# Side-chain replacements in a minibinder against a ubiquitin-like domain

The target is a ubiquitin-like domain-containing protein from Endopterygota, and the sequence used may be just one domain of it.

Target sequence: MIITLKNLQQQTFTIEIDPSKTVKDLKDKIEAQEKYPALHQKLIYAGKILVDDDPLTQYNIDEKKFIVVMVSKPKVAETSTSNTDDAAKERTRYF

Starting binder, a helical miniprotein of 64 residues: SDDEDAEEMIEIMKQLIEVVKNEPELEELVREVERRLRRARSSREIRRIYQEFVERLLEWLLRQ

The target's site has a hydrophobic center of Leu8, Ile44, Val68 and Met70, bordered by Lys6, Gln10, Phe66 and the loop around Gly47. The binder meets it with helices 1 and 3.

All structures and binding effects here are computed rather than measured. Each variant is made from, and compared with, the best design so far, called the template.

## The rim and the Leu8 loop

Q: Is it true that Glu11Leu would leave predicted binding unaffected?

A: Yes, essentially unaffected. The binder's Glu11, on helix 1, rests against target Phe66, while leucine only grazes that ring. The added hydrophobicity seems to find little to cover, and the template keeps Glu11.

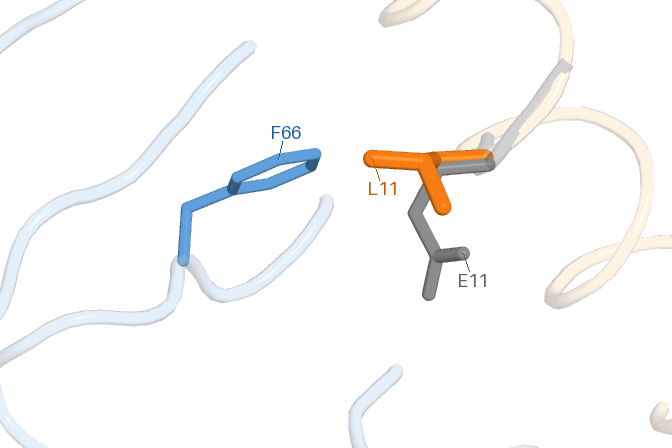
Glu11Leu beside target Phe66, with the old side chain in gray, the new one in orange and the target in blue. Each close-up shows one of several predicted models, with close polar atoms joined by dashes; the description keeps to bonds found in a majority of the models.

Q: True or false: Tyr50Ile makes the design a weaker binder in the predictions.

A: True, far weaker. On binder helix 3, Tyr50 lies against target Leu8 and hydrogen-bonds to its backbone. Isoleucine has neither the reach nor the hydroxyl, which may explain why the variant cannot be placed reliably on the target. Tyr50 stays.

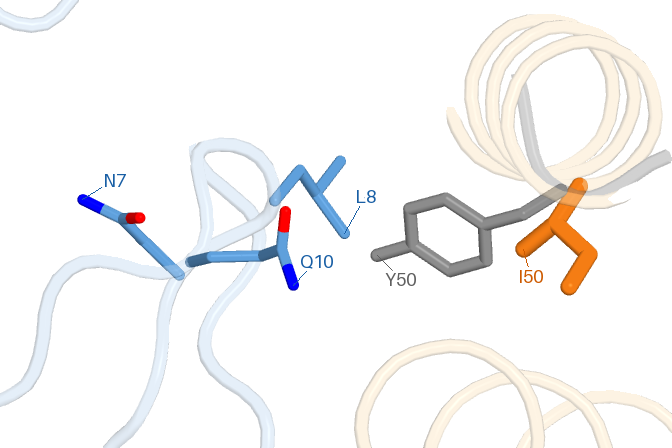
Tyr50Ile with target Asn7, Leu8 and Gln10.

Q: What verdict describes the predicted binding consequence of Leu62Ala?

A: Improvement. Leu62, near the end of binder helix 3, touches target Lys73, whereas alanine makes no lasting contact. The contacts do not explain the gain. Ala62 enters the template.

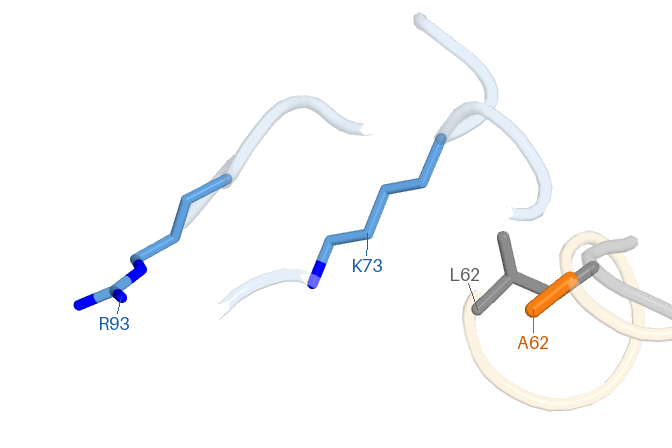
Leu62Ala with target Lys73 and Arg93.

## From the Ile44 patch to Gln10

Q: Is Val19Leu predicted to be a gain-of-affinity replacement?

A: No, it greatly reduces modelled affinity. Val19 on binder helix 1 nestles against target Ile44, Lys48 and Ile49. Leucine keeps the isoleucine contacts but loses Lys48, and binder Glu8 loses its hydrogen bond to target Gln10. The longer side chain may be nudging the helix out of place. It is not kept.

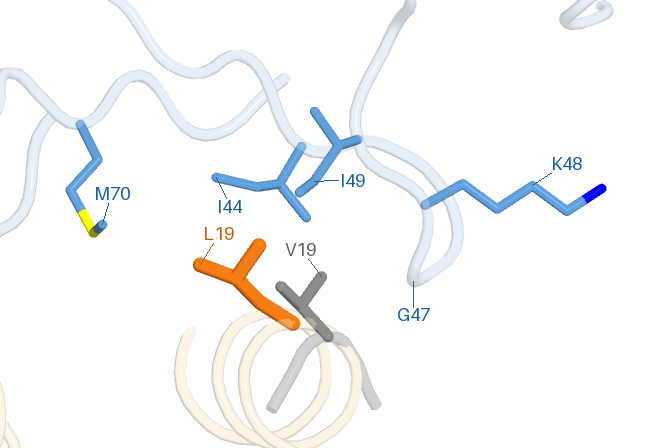
Val19Leu with target Ile44, Lys48 and Ile49.

Q: How should Asp5Glu+Ile12Tyr+Gln64Ala rank against the template?

A: Far below it in predicted binding. On the template's helix 1, Asp5 makes a backbone hydrogen bond with target Gln10, and Ile12 sits on target Phe66 and Val68. The terminal Gln64 only brushes target Lys75. The variant has no dependable bound structure and is discarded. Crowding by tyrosine is plausible, but no replacement can be singled out.

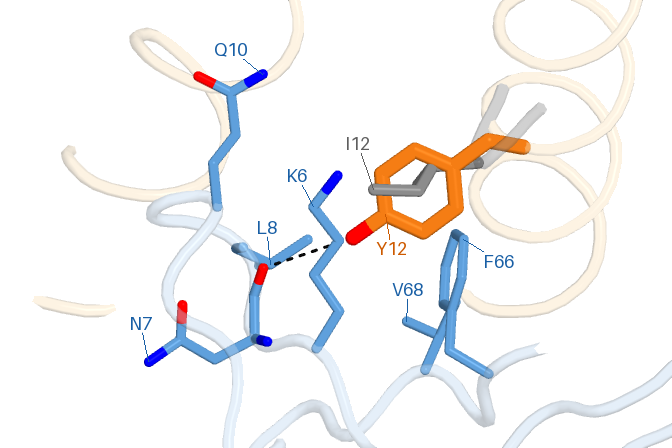
Ile12Tyr with target Gln10, Phe66 and Val68.

Q: Is it true that Met9Arg would leave binding unaffected?

A: No, binding is expected to rise. Met9 on binder helix 1 leans on target Gln10. Arginine preserves that contact and adds a hydrogen bond, so its polar tip probably suits the glutamine better. Arg9 is carried forward.

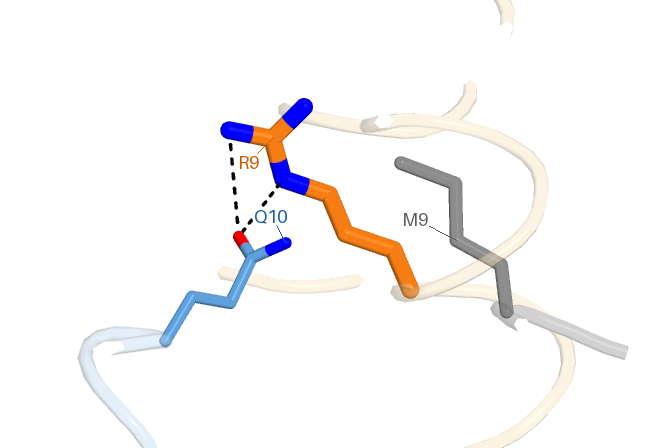
Met9Arg beside target Gln10.

Q: True or false: Val19Ala weakens binding to the target.

A: False, predicted binding grows stronger. Alanine gives up valine's contacts with target Lys48 and Ile49 but retains Ile44, and its backbone now hydrogen-bonds to that of target Gly47. Binder Leu16 also reaches target Ile44. A smaller side chain apparently lets the helix settle closer, which fits the loss with leucine. Ala19 joins the template.

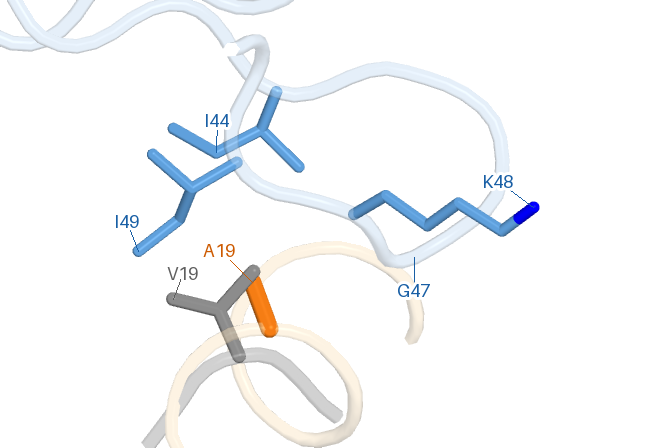
Val19Ala with target Ile44, Gly47, Lys48 and Ile49.

## Helix 1 along Lys6, Phe66 and Val68

Q: What does Ile12Ser do to predicted binding?

A: Decline. The drop is large. Binder Ile12 covers target Phe66 and Val68, while the small, polar serine scarcely reaches them or Lys6. Binder Glu8 also loses its hydrogen bond to target Gln10. New contacts, from binder Leu16 to target Val68 and binder Tyr50 to target Gln10, evidently do not compensate. Ile12 stays.

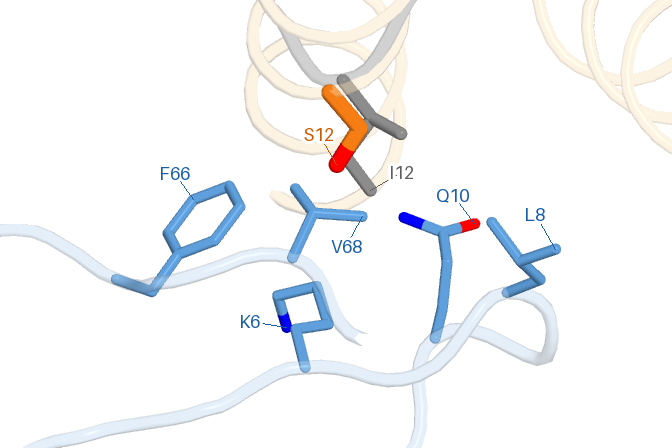
Ile12Ser with target Lys6, Phe66 and Val68.

Q: Is Ile12Leu a gain-of-affinity replacement?

A: No, it reduces computed affinity. Leucine still meets target Phe66 and Val68 and adds Gln10. Binder Leu16 trades target Ile44 for Leu8, and binder Leu61 picks up target Val71. Since leucine matches isoleucine in size, shape seems to matter here. The template is unchanged.

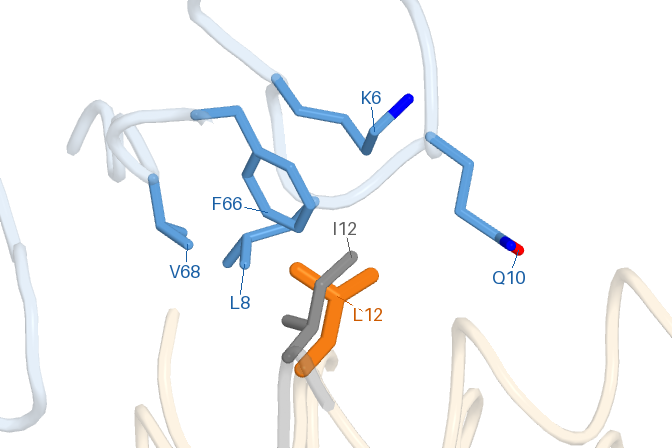
Ile12Leu with target Gln10, Phe66 and Val68.

Q: Where should Glu8Asp+Ile12Leu+Leu16Val rank against the template?

A: Below it in modelled binding. Binder Asp8 keeps glutamate's salt bridge to target Lys6 but not its hydrogen bond to Gln10. Binder position 12 still contacts target Phe66 and Val68, and position 16 still contacts Ile44 and Met70. Elsewhere, binder Ala19 gains target Lys48, and binder Tyr50 shifts its packing from target Leu8 to Gln10. Ile12Leu, unfavorable alone, may contribute. The set is not adopted.

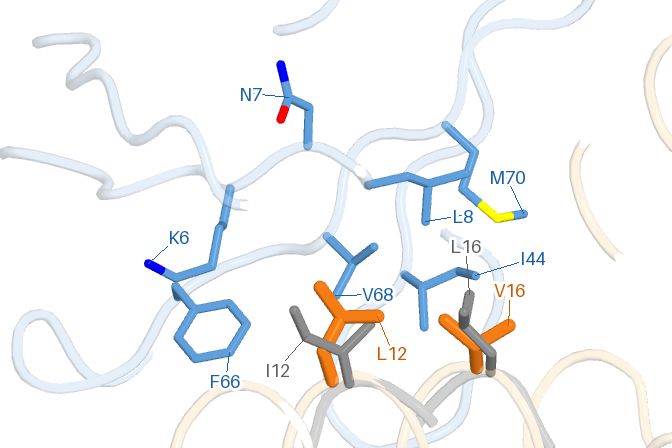
Ile12Leu+Leu16Val with target Ile44, Phe66, Val68 and Met70.

Q: Is it true that Glu7Ala would leave binding unaffected?

A: Yes, predicted binding is about the same. Neither residue at this helix 1 position makes steady contact with the target, so there is probably little to gain or lose. Glu7 remains.

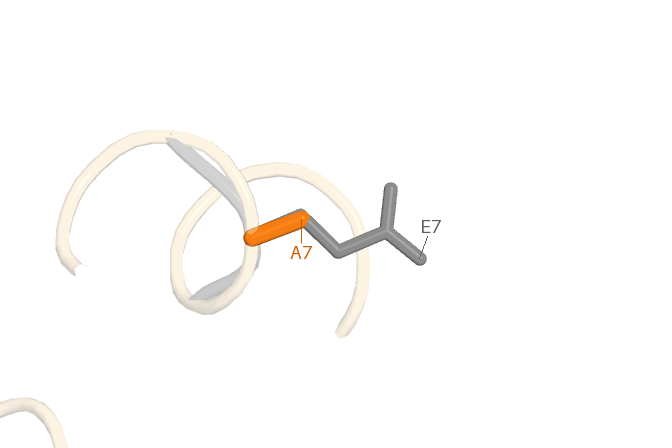
Glu7Ala, with the old binder laid onto the new pose and no target residue near enough to draw.

Q: True or false: Glu8His makes the design a weaker binder.

A: True, it is predicted to be much weaker. Binder Glu8 forms a salt bridge with target Lys6 and a hydrogen bond with Gln10. Histidine, usually uncharged, still lies against Lys6 but makes neither bond, suggesting that contact alone is not enough. Glu8 stays.

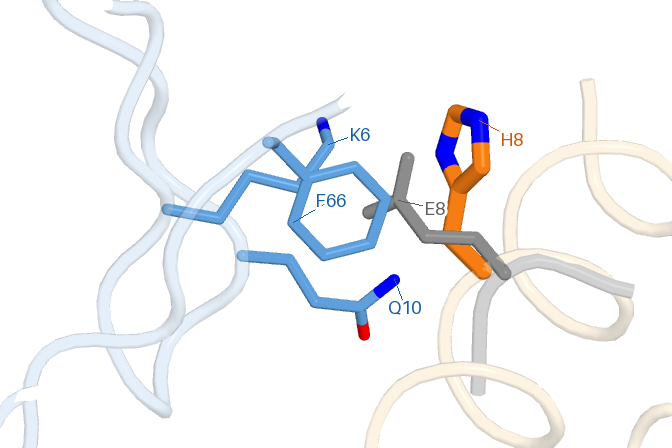
Glu8His with target Lys6, Gln10 and Phe66.

Q: Which word sums up the modelled binding effect of Glu8Asp?

A: Decline. Aspartate retains the salt bridge with target Lys6 but loses the packing against it and the hydrogen bond to Gln10. The loss is milder than with histidine, suggesting that both charge and reach count. The template keeps glutamate.

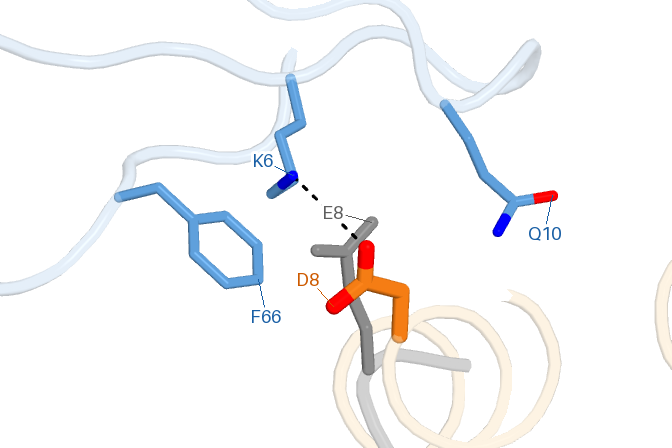
Glu8Asp with target Lys6, Gln10 and Phe66.

Q: Is Glu11Asp a gain-of-affinity replacement?

A: No, predicted affinity is essentially unchanged. In this template Glu11 only skims target Phe66, as does aspartate. Binder Gln15 loses its packing against target Ala46 and its hydrogen bond to the Gly47 backbone, at no evident cost. Glu11 is retained.

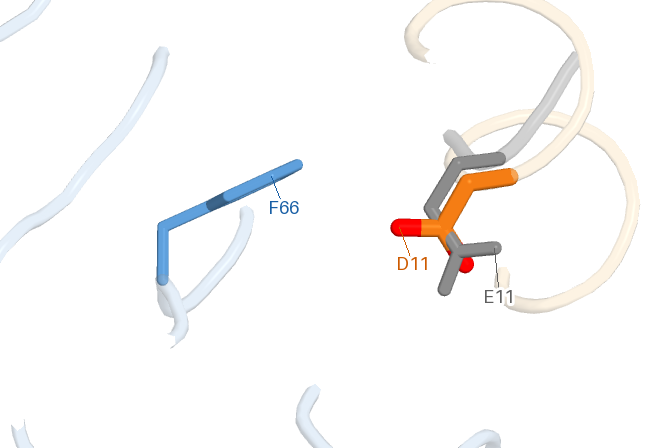
Glu11Asp beside target Phe66.

Q: How should Ile12Thr rank against the template?

A: Far below it in predicted binding. Threonine keeps target Val68 but loses Phe66. It and binder Tyr50 form hydrogen bonds to target Gln10, while binder Glu8 and Arg9 lose theirs, and Glu8 no longer packs against target Lys6. Threonine branches like isoleucine but is probably too small and polar for this spot. Ile12 stays.

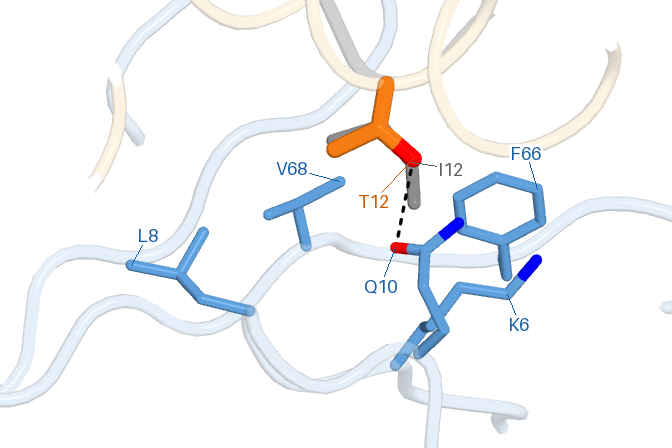
Ile12Thr with target Lys6, Gln10, Phe66 and Val68.

## The hydrophobic center and its borders

Q: Is it true that Leu16Val+Glu28Arg+Leu57Met would leave binding unaffected?

A: No, computed binding rises. Binder Val16 keeps leucine's contacts with target Ile44 and Met70. On helix 3, Met57 settles against target Met70, which Leu57 hardly reaches. Position 28, on helix 2, has no steady target contact before or after. Binder Ala19 gains target Gly47 and Lys48, binder Tyr50 gains target Gln10, and binder Leu58 loses target Leu8. A closer fit around Met70 is plausible, though the credit cannot be divided. All three replacements enter the template.

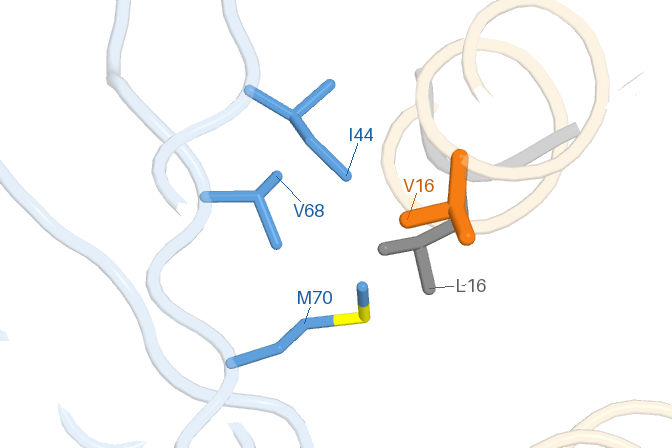
Leu16Val with target Ile44, Val68 and Met70, the old binder laid onto the new pose.

Q: True or false: Glu8Met+Arg9Tyr+Glu18Asp weakens binding.

A: True, predicted binding falls sharply. Binder Met8 touches target Lys6 and Phe66 but lacks glutamate's salt bridge and hydrogen bond. Binder Tyr9 meets target Gln10 without arginine's hydrogen bond, while Asp18, also on helix 1, keeps the contact with target Gly47. Binder Asp5 loses its bond to target Gln10, and binder Tyr50 its packing against target Leu8. The lost polar bonds are a likely cause, and the variant is set aside.

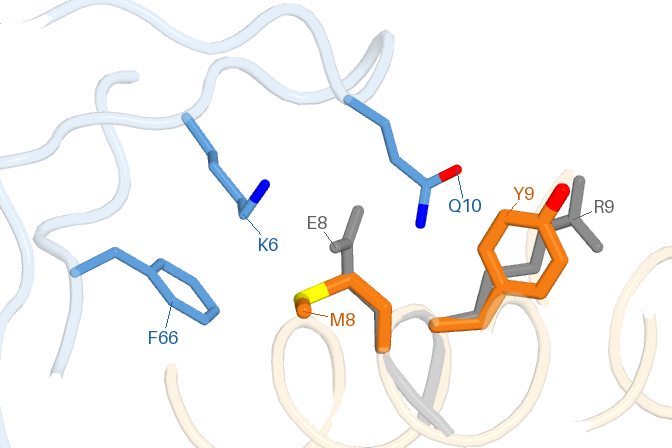
Glu8Met+Arg9Tyr with target Lys6, Gln10 and Phe66, the old binder laid onto the new pose.

Q: What is the predicted binding consequence of Ala19Asp+Glu52Arg+Val54Ile?

A: Decline. It is steep, and no trustworthy bound arrangement emerges. The template's Ala19 fits against target Ile44, Gly47 and Lys48. On its helix 3, Val54 contacts target Leu8, and Glu52 has no steady target partner. Burying a charge at position 19 could be costly, but this variant does not isolate that effect. None of the replacements is kept.

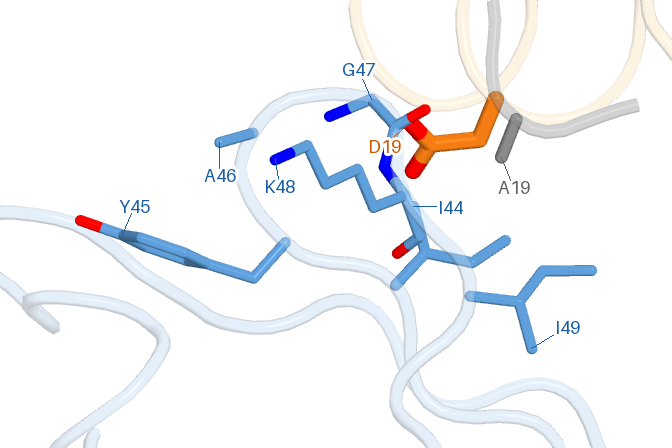
Ala19Asp with target Ile44, Gly47 and Lys48, the variant laid onto the earlier design's pose.

Q: Is Ile12Leu a gain-of-affinity replacement in the present template?

A: No, it again reduces predicted affinity. Leucine contacts target Phe66 and Val68 as isoleucine does, but binder Asp5 loses its backbone hydrogen bond with target Gln10. A loss in both templates supports a preference for isoleucine's shape, and Ile12 stays.

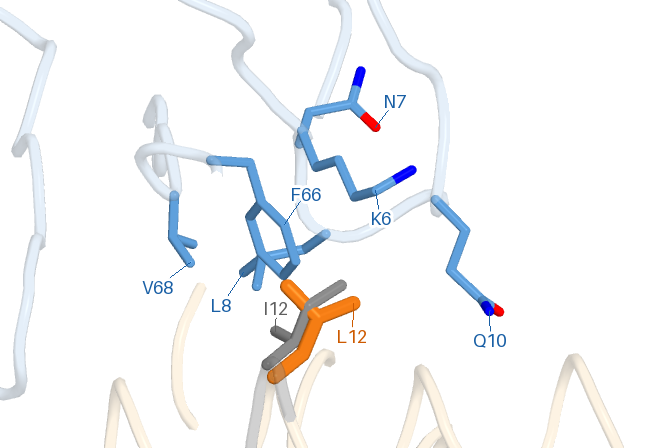
Ile12Leu with target Lys6, Gln10, Phe66 and Val68.

## The whole interface

The best design is Met9Arg+Leu16Val+Val19Ala+Glu28Arg+Leu57Met+Leu62Ala. It is predicted to bind far better than the starting design, and its interface is modelled with confidence.

Final sequence: SDDEDAEERIEIMKQVIEAVKNEPELERLVREVERRLRRARSSREIRRIYQEFVERMLEWLARQ

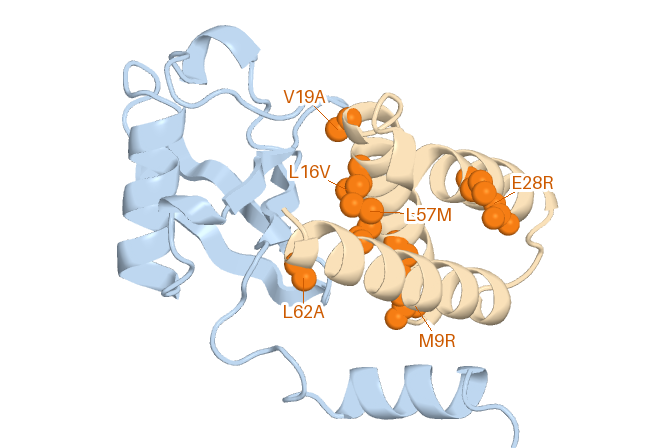
The final complex, with the target in pale blue, the binder in pale orange and side chains that differ from the start as orange spheres.

The predictions favor closely fitted nonpolar side chains over the target's hydrophobic center. Binder position 12 does best with isoleucine against target Phe66 and Val68. Leucine fares worse there, and serine and threonine much worse. Position 19 favors a small residue, alanine, which appears to let the backbone approach target Gly47. On helix 3, Tyr50 supplies both packing and a hydrogen bond at target Leu8. Binder Val16 and Met57 around target Met70 are supported only as a set with Arg28.

At the polar border, the predictions favor long side chains that can form bonds: binder Glu8 for target Lys6 and Gln10, and binder Arg9 for Gln10. Binder positions 7 and 11 tolerate the replacements tried, and position 62 does better with alanine than leucine. The changes to avoid, on these predictions, are shortening or neutralizing Glu8, reshaping or shrinking Ile12, adding bulk at position 19, and trading Tyr50 for a shorter aliphatic residue.